The nanobody covered a largely hydrophobic surface of the bacterial sulfur carrier protein CysO, running from a short helix near the N-terminus, across neighboring strands, to the glycine-rich C-terminal tail.

Target sequence: MPRVFIPPLLQRFTSGEDFVEIEGSTVREVVQNLEVEYPGIRDRICQEDRINPGIAVAVDGQISNEGMRRKVGPDSELQFIPAIGGG

Starting nanobody: QLQLQESGPGLVKPSETLSLTCTVSGGSVSDRYAAWGWIRQPPGKGLEWIGHIYNGRRAYYNPSLENRVTISVDTSKNQFSLKLSSVTAADTAVYYCARQSEEEMFSGGPPVRGQGTLVTVSS

Modelled complex:
Amino acid sequence: MPRVFIPPLLQRFTSGEDFVEIEGSTVREVVQNLEVEYPGIRDRICQEDRINPGIAVAVDGQISNEGMRRKVGPDSELQFIPAIGGG
Amino acid sequence: QLQLQESGPGLVKPSETLSLTCTVSGGSVSDRYAAWGWIRQPPGKGLEWIGHIYNGRRAYYNPSLENRVTISVDTSKNQFSLKLSSVTAADTAVYYCARQSEEEMFSGGPPVRGQGTLVTVSS
Repeated sequence: MPRVFIPPLLQRFTSGEDFVEIEGSTVREVVQNLEVEYPGIRDRICQEDRINPGIAVAVDGQISNEGMRRKVGPDSELQFIPAIGGG
Repeated sequence: QLQLQESGPGLVKPSETLSLTCTVSGGSVSDRYAAWGWIRQPPGKGLEWIGHIYNGRRAYYNPSLENRVTISVDTSKNQFSLKLSSVTAADTAVYYCARQSEEEMFSGGPPVRGQGTLVTVSS
């Protein structure tokens, strides 16, 4: 199962958990399954099937602009982090 | 105005520890709703997230680096820092410090970022 790090800014949705395991083979699937487990969290992460511009997605430590289509492996670590270097 | 400035050696020898400091002015590193982070861009390559820290307590690291990286906060100096141990030539990059508040992160506002500093790992 992918491991998803939840920043403190979103931990109110996960009852304070900073690390959760969520099934999915794409970022879209992981976000959808996060919403099932933690209602309300998806609206903070994305709008209309797009990641919010203030959030960068890192999979196994690599930031990309693939967005929701980005593949996630069964042992991958997924991070929703500040879009610090995004541009 | 919130400003971030990276400082530290631009040249580090292989196997040594890369150490950078980010000095914050116009804001406080103790802000519990802001993420203080480090990213890097190796020459000709994409951006790589290194890690970030919240409220001066919990740090989150890129899994590929986590056994070599430490991010810490010095509230008395209003600074946060990066240490990356056992460097190789693959760690040569432009390093940036950055801050993003909860309001900016969710509203799509831009993060505040330093100018960046080139660190070269070379004999």

All structures and changes in binding described here were predicted, not measured. Residues are numbered sequentially along each chain, not by an antibody scheme. Every substitution was made in the best binder so far, called the parent sequence.

## Design 1: position 58

Changing arginine 58 to glycine produced essentially no change in predicted binding. This CDR2 arginine had no stable contact with the target. The glycine variant could not be placed reliably, so its structure offered no explanation.

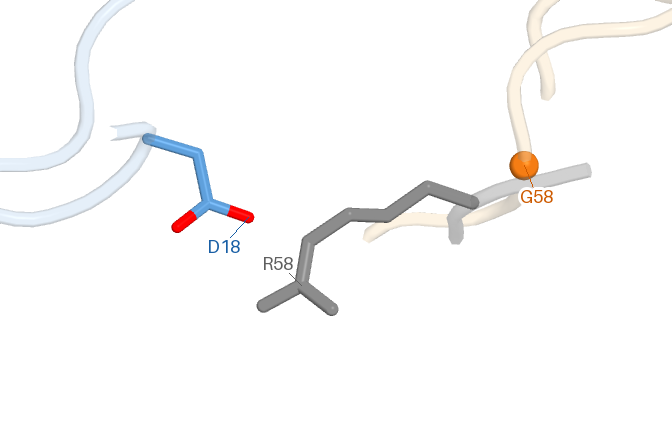
Arginine 58 to glycine near target Asp18, with the old side chain in gray, the new in orange and target residues in blue. These views use one predicted model apiece and draw its polar contacts as dashes; the text goes by what most predictions agree on, which may be fewer bonds.

## Design 2: position 106

With phenylalanine 106 to tryptophan, the binder was predicted to hold the target about as firmly. The CDR3 phenylalanine lay against target Leu9, Leu10 and Arg44, whereas tryptophan kept only the last two. The larger ring brought no evident benefit, and phenylalanine stayed.

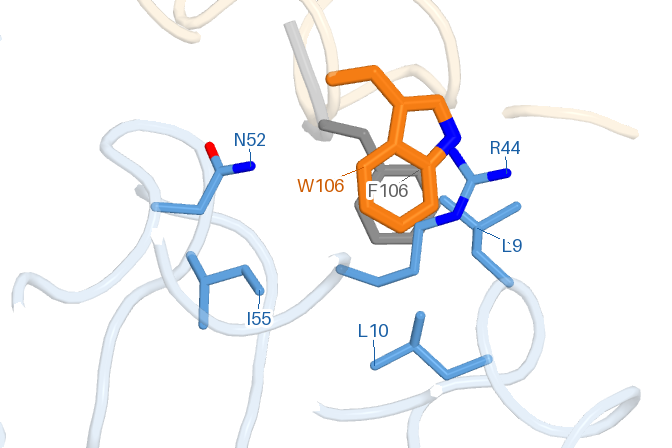
Phenylalanine 106 to tryptophan, with target Leu9, Leu10 and Arg44.

## Design 3: position 111

The computed effect of proline 111 to tryptophan was neutral. In CDR3, proline touched target Ala83; tryptophan also hydrogen-bonded to that residue's backbone and reached target Ile84. The added contacts did not translate into a gain, and the substitution was dropped.

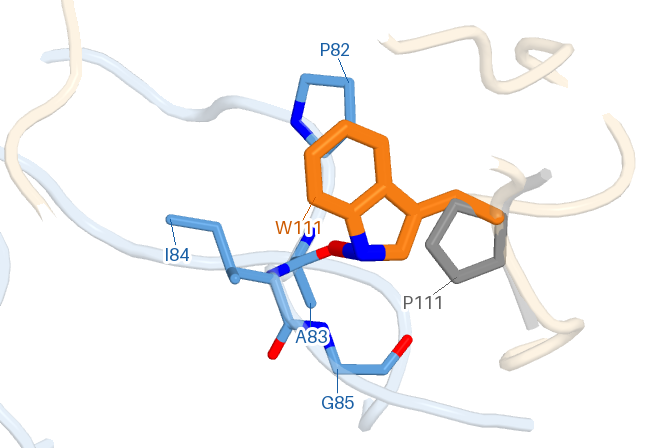
Proline 111 to tryptophan beside target Pro82 through Gly85.

## Design 4: position 58

Changing arginine 58 to leucine left expected binding about where it was. Neither side chain engaged the target consistently, which fit the outcome. The starting nanobody remained the parent sequence.

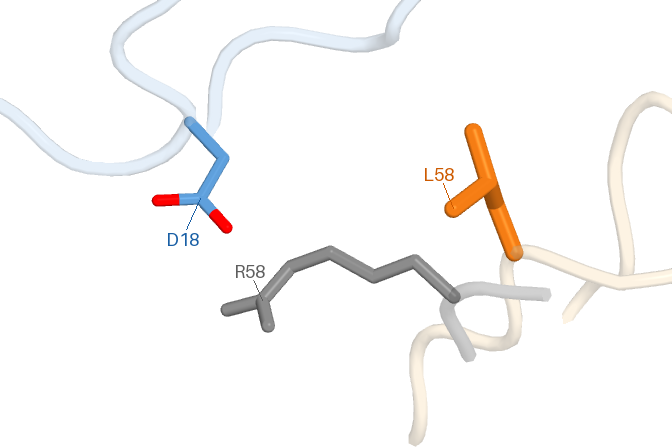
Arginine 58 to leucine near target Asp18.

## Design 5: position 100

The design carrying glutamine 100 to tryptophan roughly matched the parent sequence in predicted binding. Both side chains at this CDR3 position rested on target Pro82, but tryptophan gave up glutamine's hydrogen bond to the backbone of target Gly54. Its broader surface may have offset that loss in this pose. Glutamine was retained.

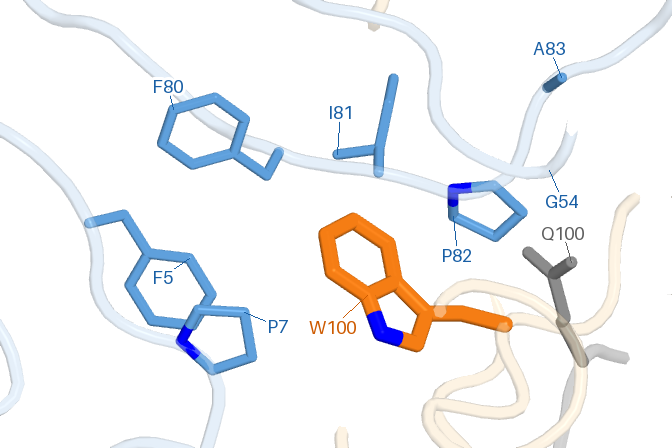
Glutamine 100 to tryptophan, with target Gly54, Pro82 and their neighbors.

## Design 6: positions 54, 60 and 108

When the binder took on tyrosine 54 to threonine, tyrosine 60 to arginine and glycine 108 to serine, the result was a predicted loss of binding. In CDR2, Tyr54 had covered target Pro8 and Leu9, while Tyr60 had lain against target Phe5 and hydrogen-bonded to target Asp18. Gly108 in CDR3 had only grazed target Pro53 and Gly54.

The new pose was uncertain. Removing two contacting aromatic rings was a plausible cause, but no single substitution could be blamed.

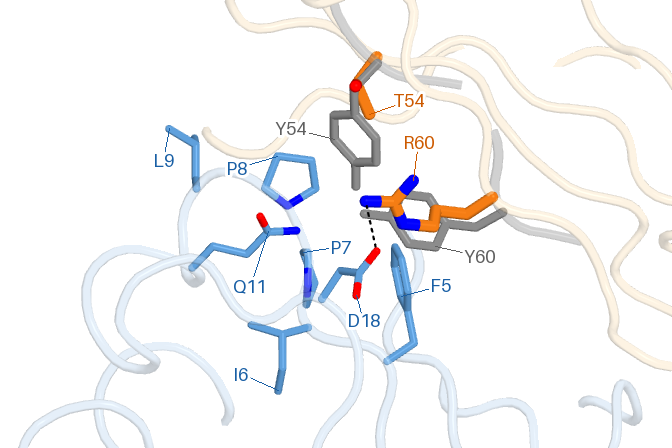
Tyrosine 60 to arginine and tyrosine 54 to threonine, with target Phe5, Pro8, Leu9 and Asp18.

## Design 7: position 36

With tryptophan 36 to serine, the modelled binder held the target more firmly. This CDR1 position made no lasting target contact before or after, but the binder's framework Trp49 gained a contact with target Gly61. Removing a bulky side chain may have let the nearby framework settle differently. This design became the parent sequence.

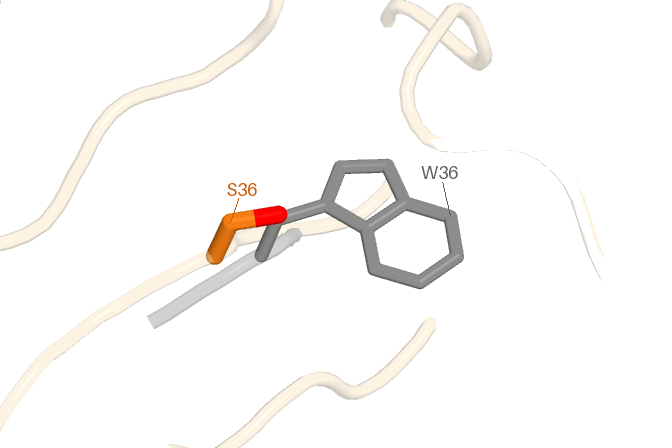
Tryptophan 36 to serine, with no target residue close enough to show.

## Design 8: positions 58, 101 and 107

The combined effect of arginine 58 to leucine, serine 101 to aspartate and serine 107 to threonine on predicted binding was favorable. In the current parent sequence, Arg58 formed a salt bridge with target Asp18 and touched target Phe19, but also sat near the like charge of target Arg3. Leucine shed all of these, and neither CDR3 position, 101 or 107, had a stable target contact before or after.

Elsewhere, binder Ile39, His52 and Glu103 picked up target Ile63, Pro82 and Leu9, respectively, while some contacts with target Pro8 and Gly61 disappeared. The gain could not be assigned to one substitution, and all three were carried forward.

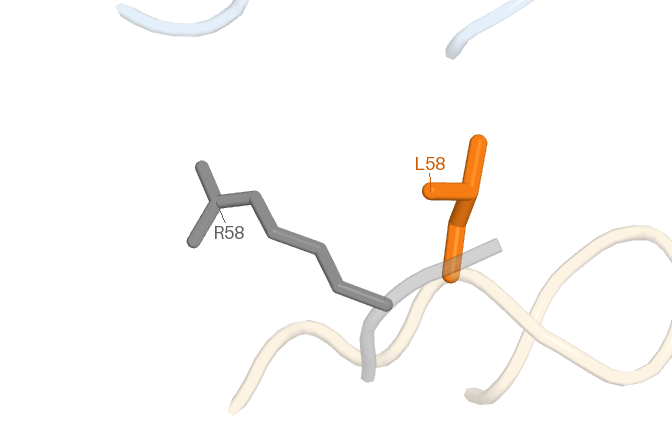
Arginine 58 to leucine, with the old binder overlaid on the new pose and no target residue near enough to draw.

## Design 9: position 58

Changing leucine 58 to lysine greatly improved expected binding. Neither residue held a steady contact with the target, and binder Ile39 lost its contact with target Ile63, so the contacts did not explain the gain. A flexible, charged side chain might suit an exposed site, although arginine had earlier done no better than leucine. Lys58 entered the parent sequence.

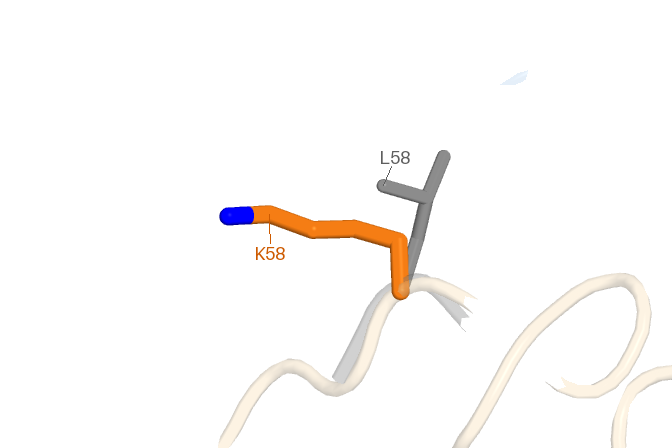
Leucine 58 to lysine, with no target residue within drawing range.

## Design 10: position 111

The design with proline 111 to glutamate underperformed the parent sequence in predicted binding. Proline by now lay along target Ala83, Ile84 and Gly85. Glutamate kept the first two contacts and hydrogen-bonded to the backbone of the third residue. Since tryptophan had been tolerated earlier, the cost may have come from placing a charge beside this nonpolar stretch more than from losing proline's ring.

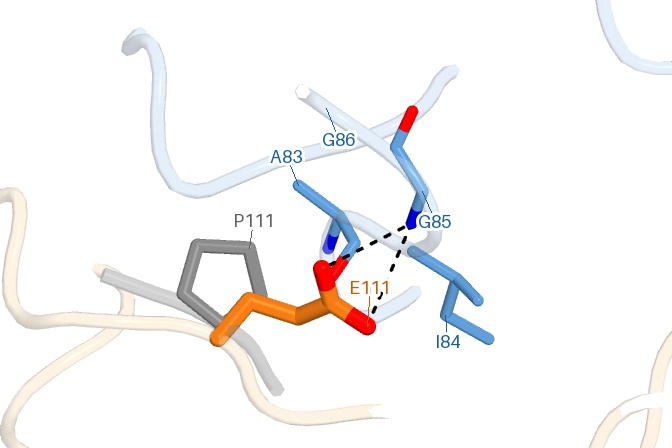
Proline 111 to glutamate along target Ala83 through Gly86.

## Design 11: position 100

Introducing glutamine 100 to tryptophan into the current parent sequence resulted in a large predicted loss of binding. Both residues touched target Pro82, but the surroundings shifted. Binder Trp49, His52 and Met105 lost contacts with target Gly61, Pro82 and Pro7, respectively, and gains that included a salt bridge from binder Lys58 to target Asp18 did not compensate.

The same substitution had been neutral in design 5, suggesting that the interface had since become less able to accommodate bulk here.

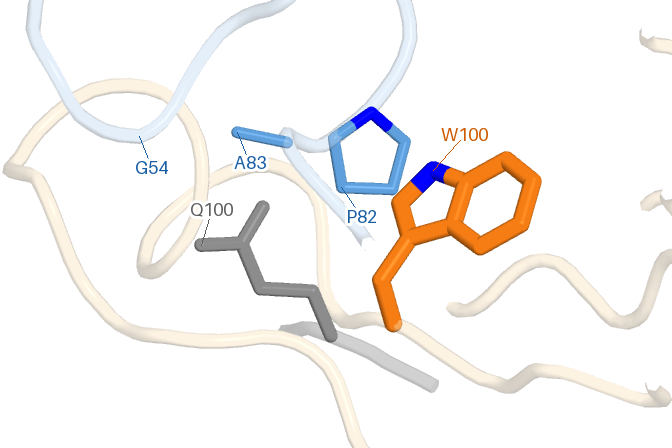
Glutamine 100 to tryptophan, with target Gly54, Pro82 and Ala83.

## Design 12: positions 60 and 108

With tyrosine 60 to tryptophan and glycine 108 to aspartate, the binder was predicted to hold the target far less firmly. Tryptophan preserved the packing against target Phe5, Asp18 and Phe19 and added Pro8, but lost tyrosine's hydrogen bonds to target Gln11 and Asp18. Gly108 had made a backbone hydrogen bond to target Asn52, whereas aspartate merely brushed target Pro53. Either loss could have mattered.

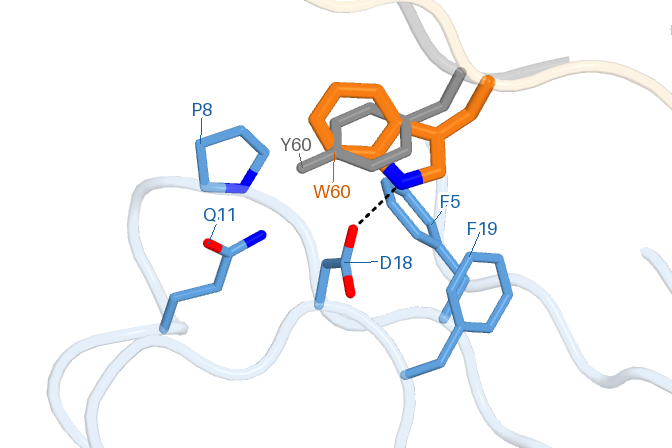
Tyrosine 60 to tryptophan among target Phe5, Pro8, Gln11, Asp18 and Phe19.

## Design 13: positions 52 and 108

The computed effect of histidine 52 to valine with glycine 108 to histidine was strongly detrimental. In CDR2, the shorter valine no longer reached target Pro82. His108 leaned on target Pro53, but the backbone hydrogen bonds from binder positions 108 and 106 to target Asn52 both vanished. Glycine may have allowed CDR3 a close approach, though it was never replaced on its own.

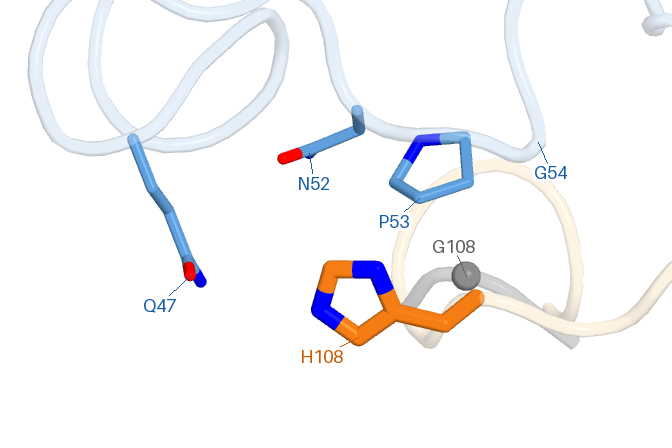
Glycine 108 to histidine near target Asn52, Pro53 and Gly54.

## Design 14: positions 36 and 60

Changing serine 36 to tryptophan and tyrosine 60 to phenylalanine compromised expected binding. Phenylalanine still met target Phe5 and Asp18 and traded Phe19 for Pro8, but without a hydroxyl it lost the hydrogen bonds to target Gln11 and Asp18. Binder position 36 still had no stable contact, yet restoring tryptophan reversed an earlier favorable substitution, so the hydroxyl alone could not be blamed.

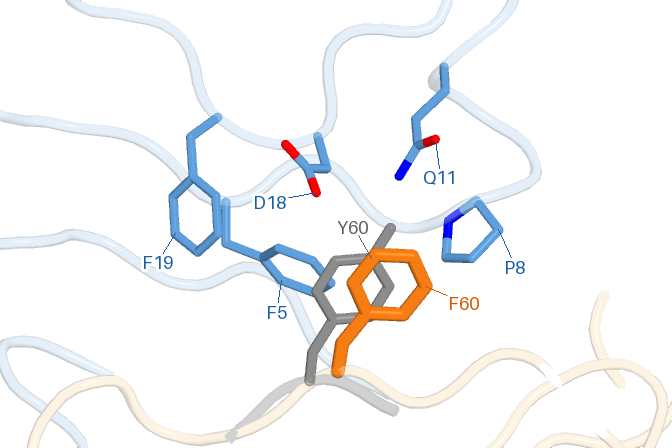
Tyrosine 60 to phenylalanine, with target Phe5, Gln11, Asp18 and Phe19.

## Design 15: positions 59 and 100

The design combining alanine 59 to threonine and glutamine 100 to glutamate outperformed the parent sequence, still design 9, in predicted binding. Position 59 in CDR2 had no steady target contact in either form. Glutamate stayed on target Pro82, added contact with target Gly54 and hydrogen-bonded to the backbone of target Ala83. A glutamine-sized hydrogen-bond acceptor plausibly suited this site, although threonine could have contributed indirectly. Both substitutions were kept.

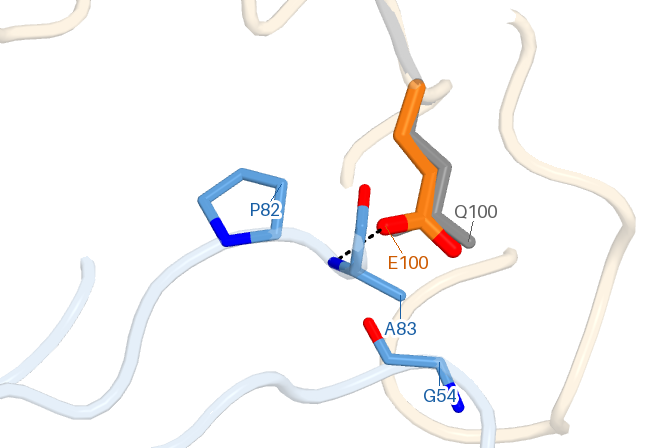
Glutamine 100 to glutamate, with target Gly54, Pro82 and Ala83.

## Design 16: position 54

When the binder took on tyrosine 54 to isoleucine, predicted binding fell sharply. Tyrosine had spanned target Pro8 and Pro82, whereas isoleucine reached only Pro8. Binder Pro111 also lost target Gly85, while binder His52 gained target Phe5. Aromatic rings stack well against proline, and a shorter, branched side chain probably could not bridge the pair.

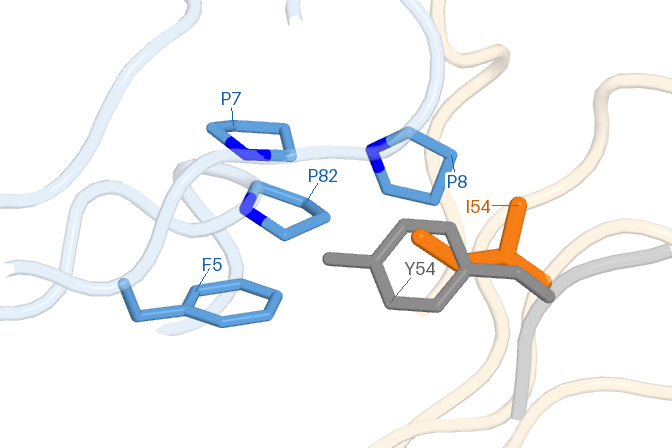
Tyrosine 54 to isoleucine, with target Phe5, Pro7, Pro8 and Pro82.

## The resulting nanobody

Design 15 was the best overall, with far better predicted binding than the start and a confidently modelled interface. It carried Ser36, Lys58, Thr59, Glu100, Asp101 and Thr107.

Final sequence: QLQLQESGPGLVKPSETLSLTCTVSGGSVSDRYAASGWIRQPPGKGLEWIGHIYNGRKTYYNPSLENRVTISVDTSKNQFSLKLSSVTAADTAVYYCAREDEEEMFTGGPPVRGQGTLVTVSS

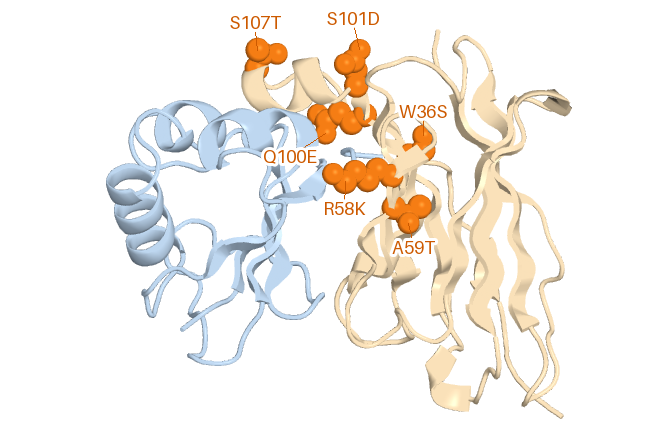
The final complex, with the target in pale blue, the binder in pale orange and side chains that differ from the start as orange spheres.

## What the predictions favored

The favored binder covered CysO's hydrophobic patches, with Trp49 on target Ile63 and Ile81, Met105 and Phe106 around target Pro7 and Ile55, and an uncharged Pro111 along the target's tail. Aromatic Tyr54, bridging target Pro8 and Pro82, had direct support from a single substitution. So did Ser36 and Lys58, despite lacking steady target contacts.

Combined substitutions gave less certain support for His52 against target Pro82 and for three polar anchors: Tyr60 bonding to target Gln11 and Asp18, Glu100 to the backbone of target Ala83, and Gly108 keeping the CDR3 backbone near target Asn52.

The predictions argued against isoleucine at binder position 54, glutamate at 111 and, in the later interface, tryptophan at 100. Enlarging a contacting residue to tryptophan never improved predicted binding, even when it added contacts.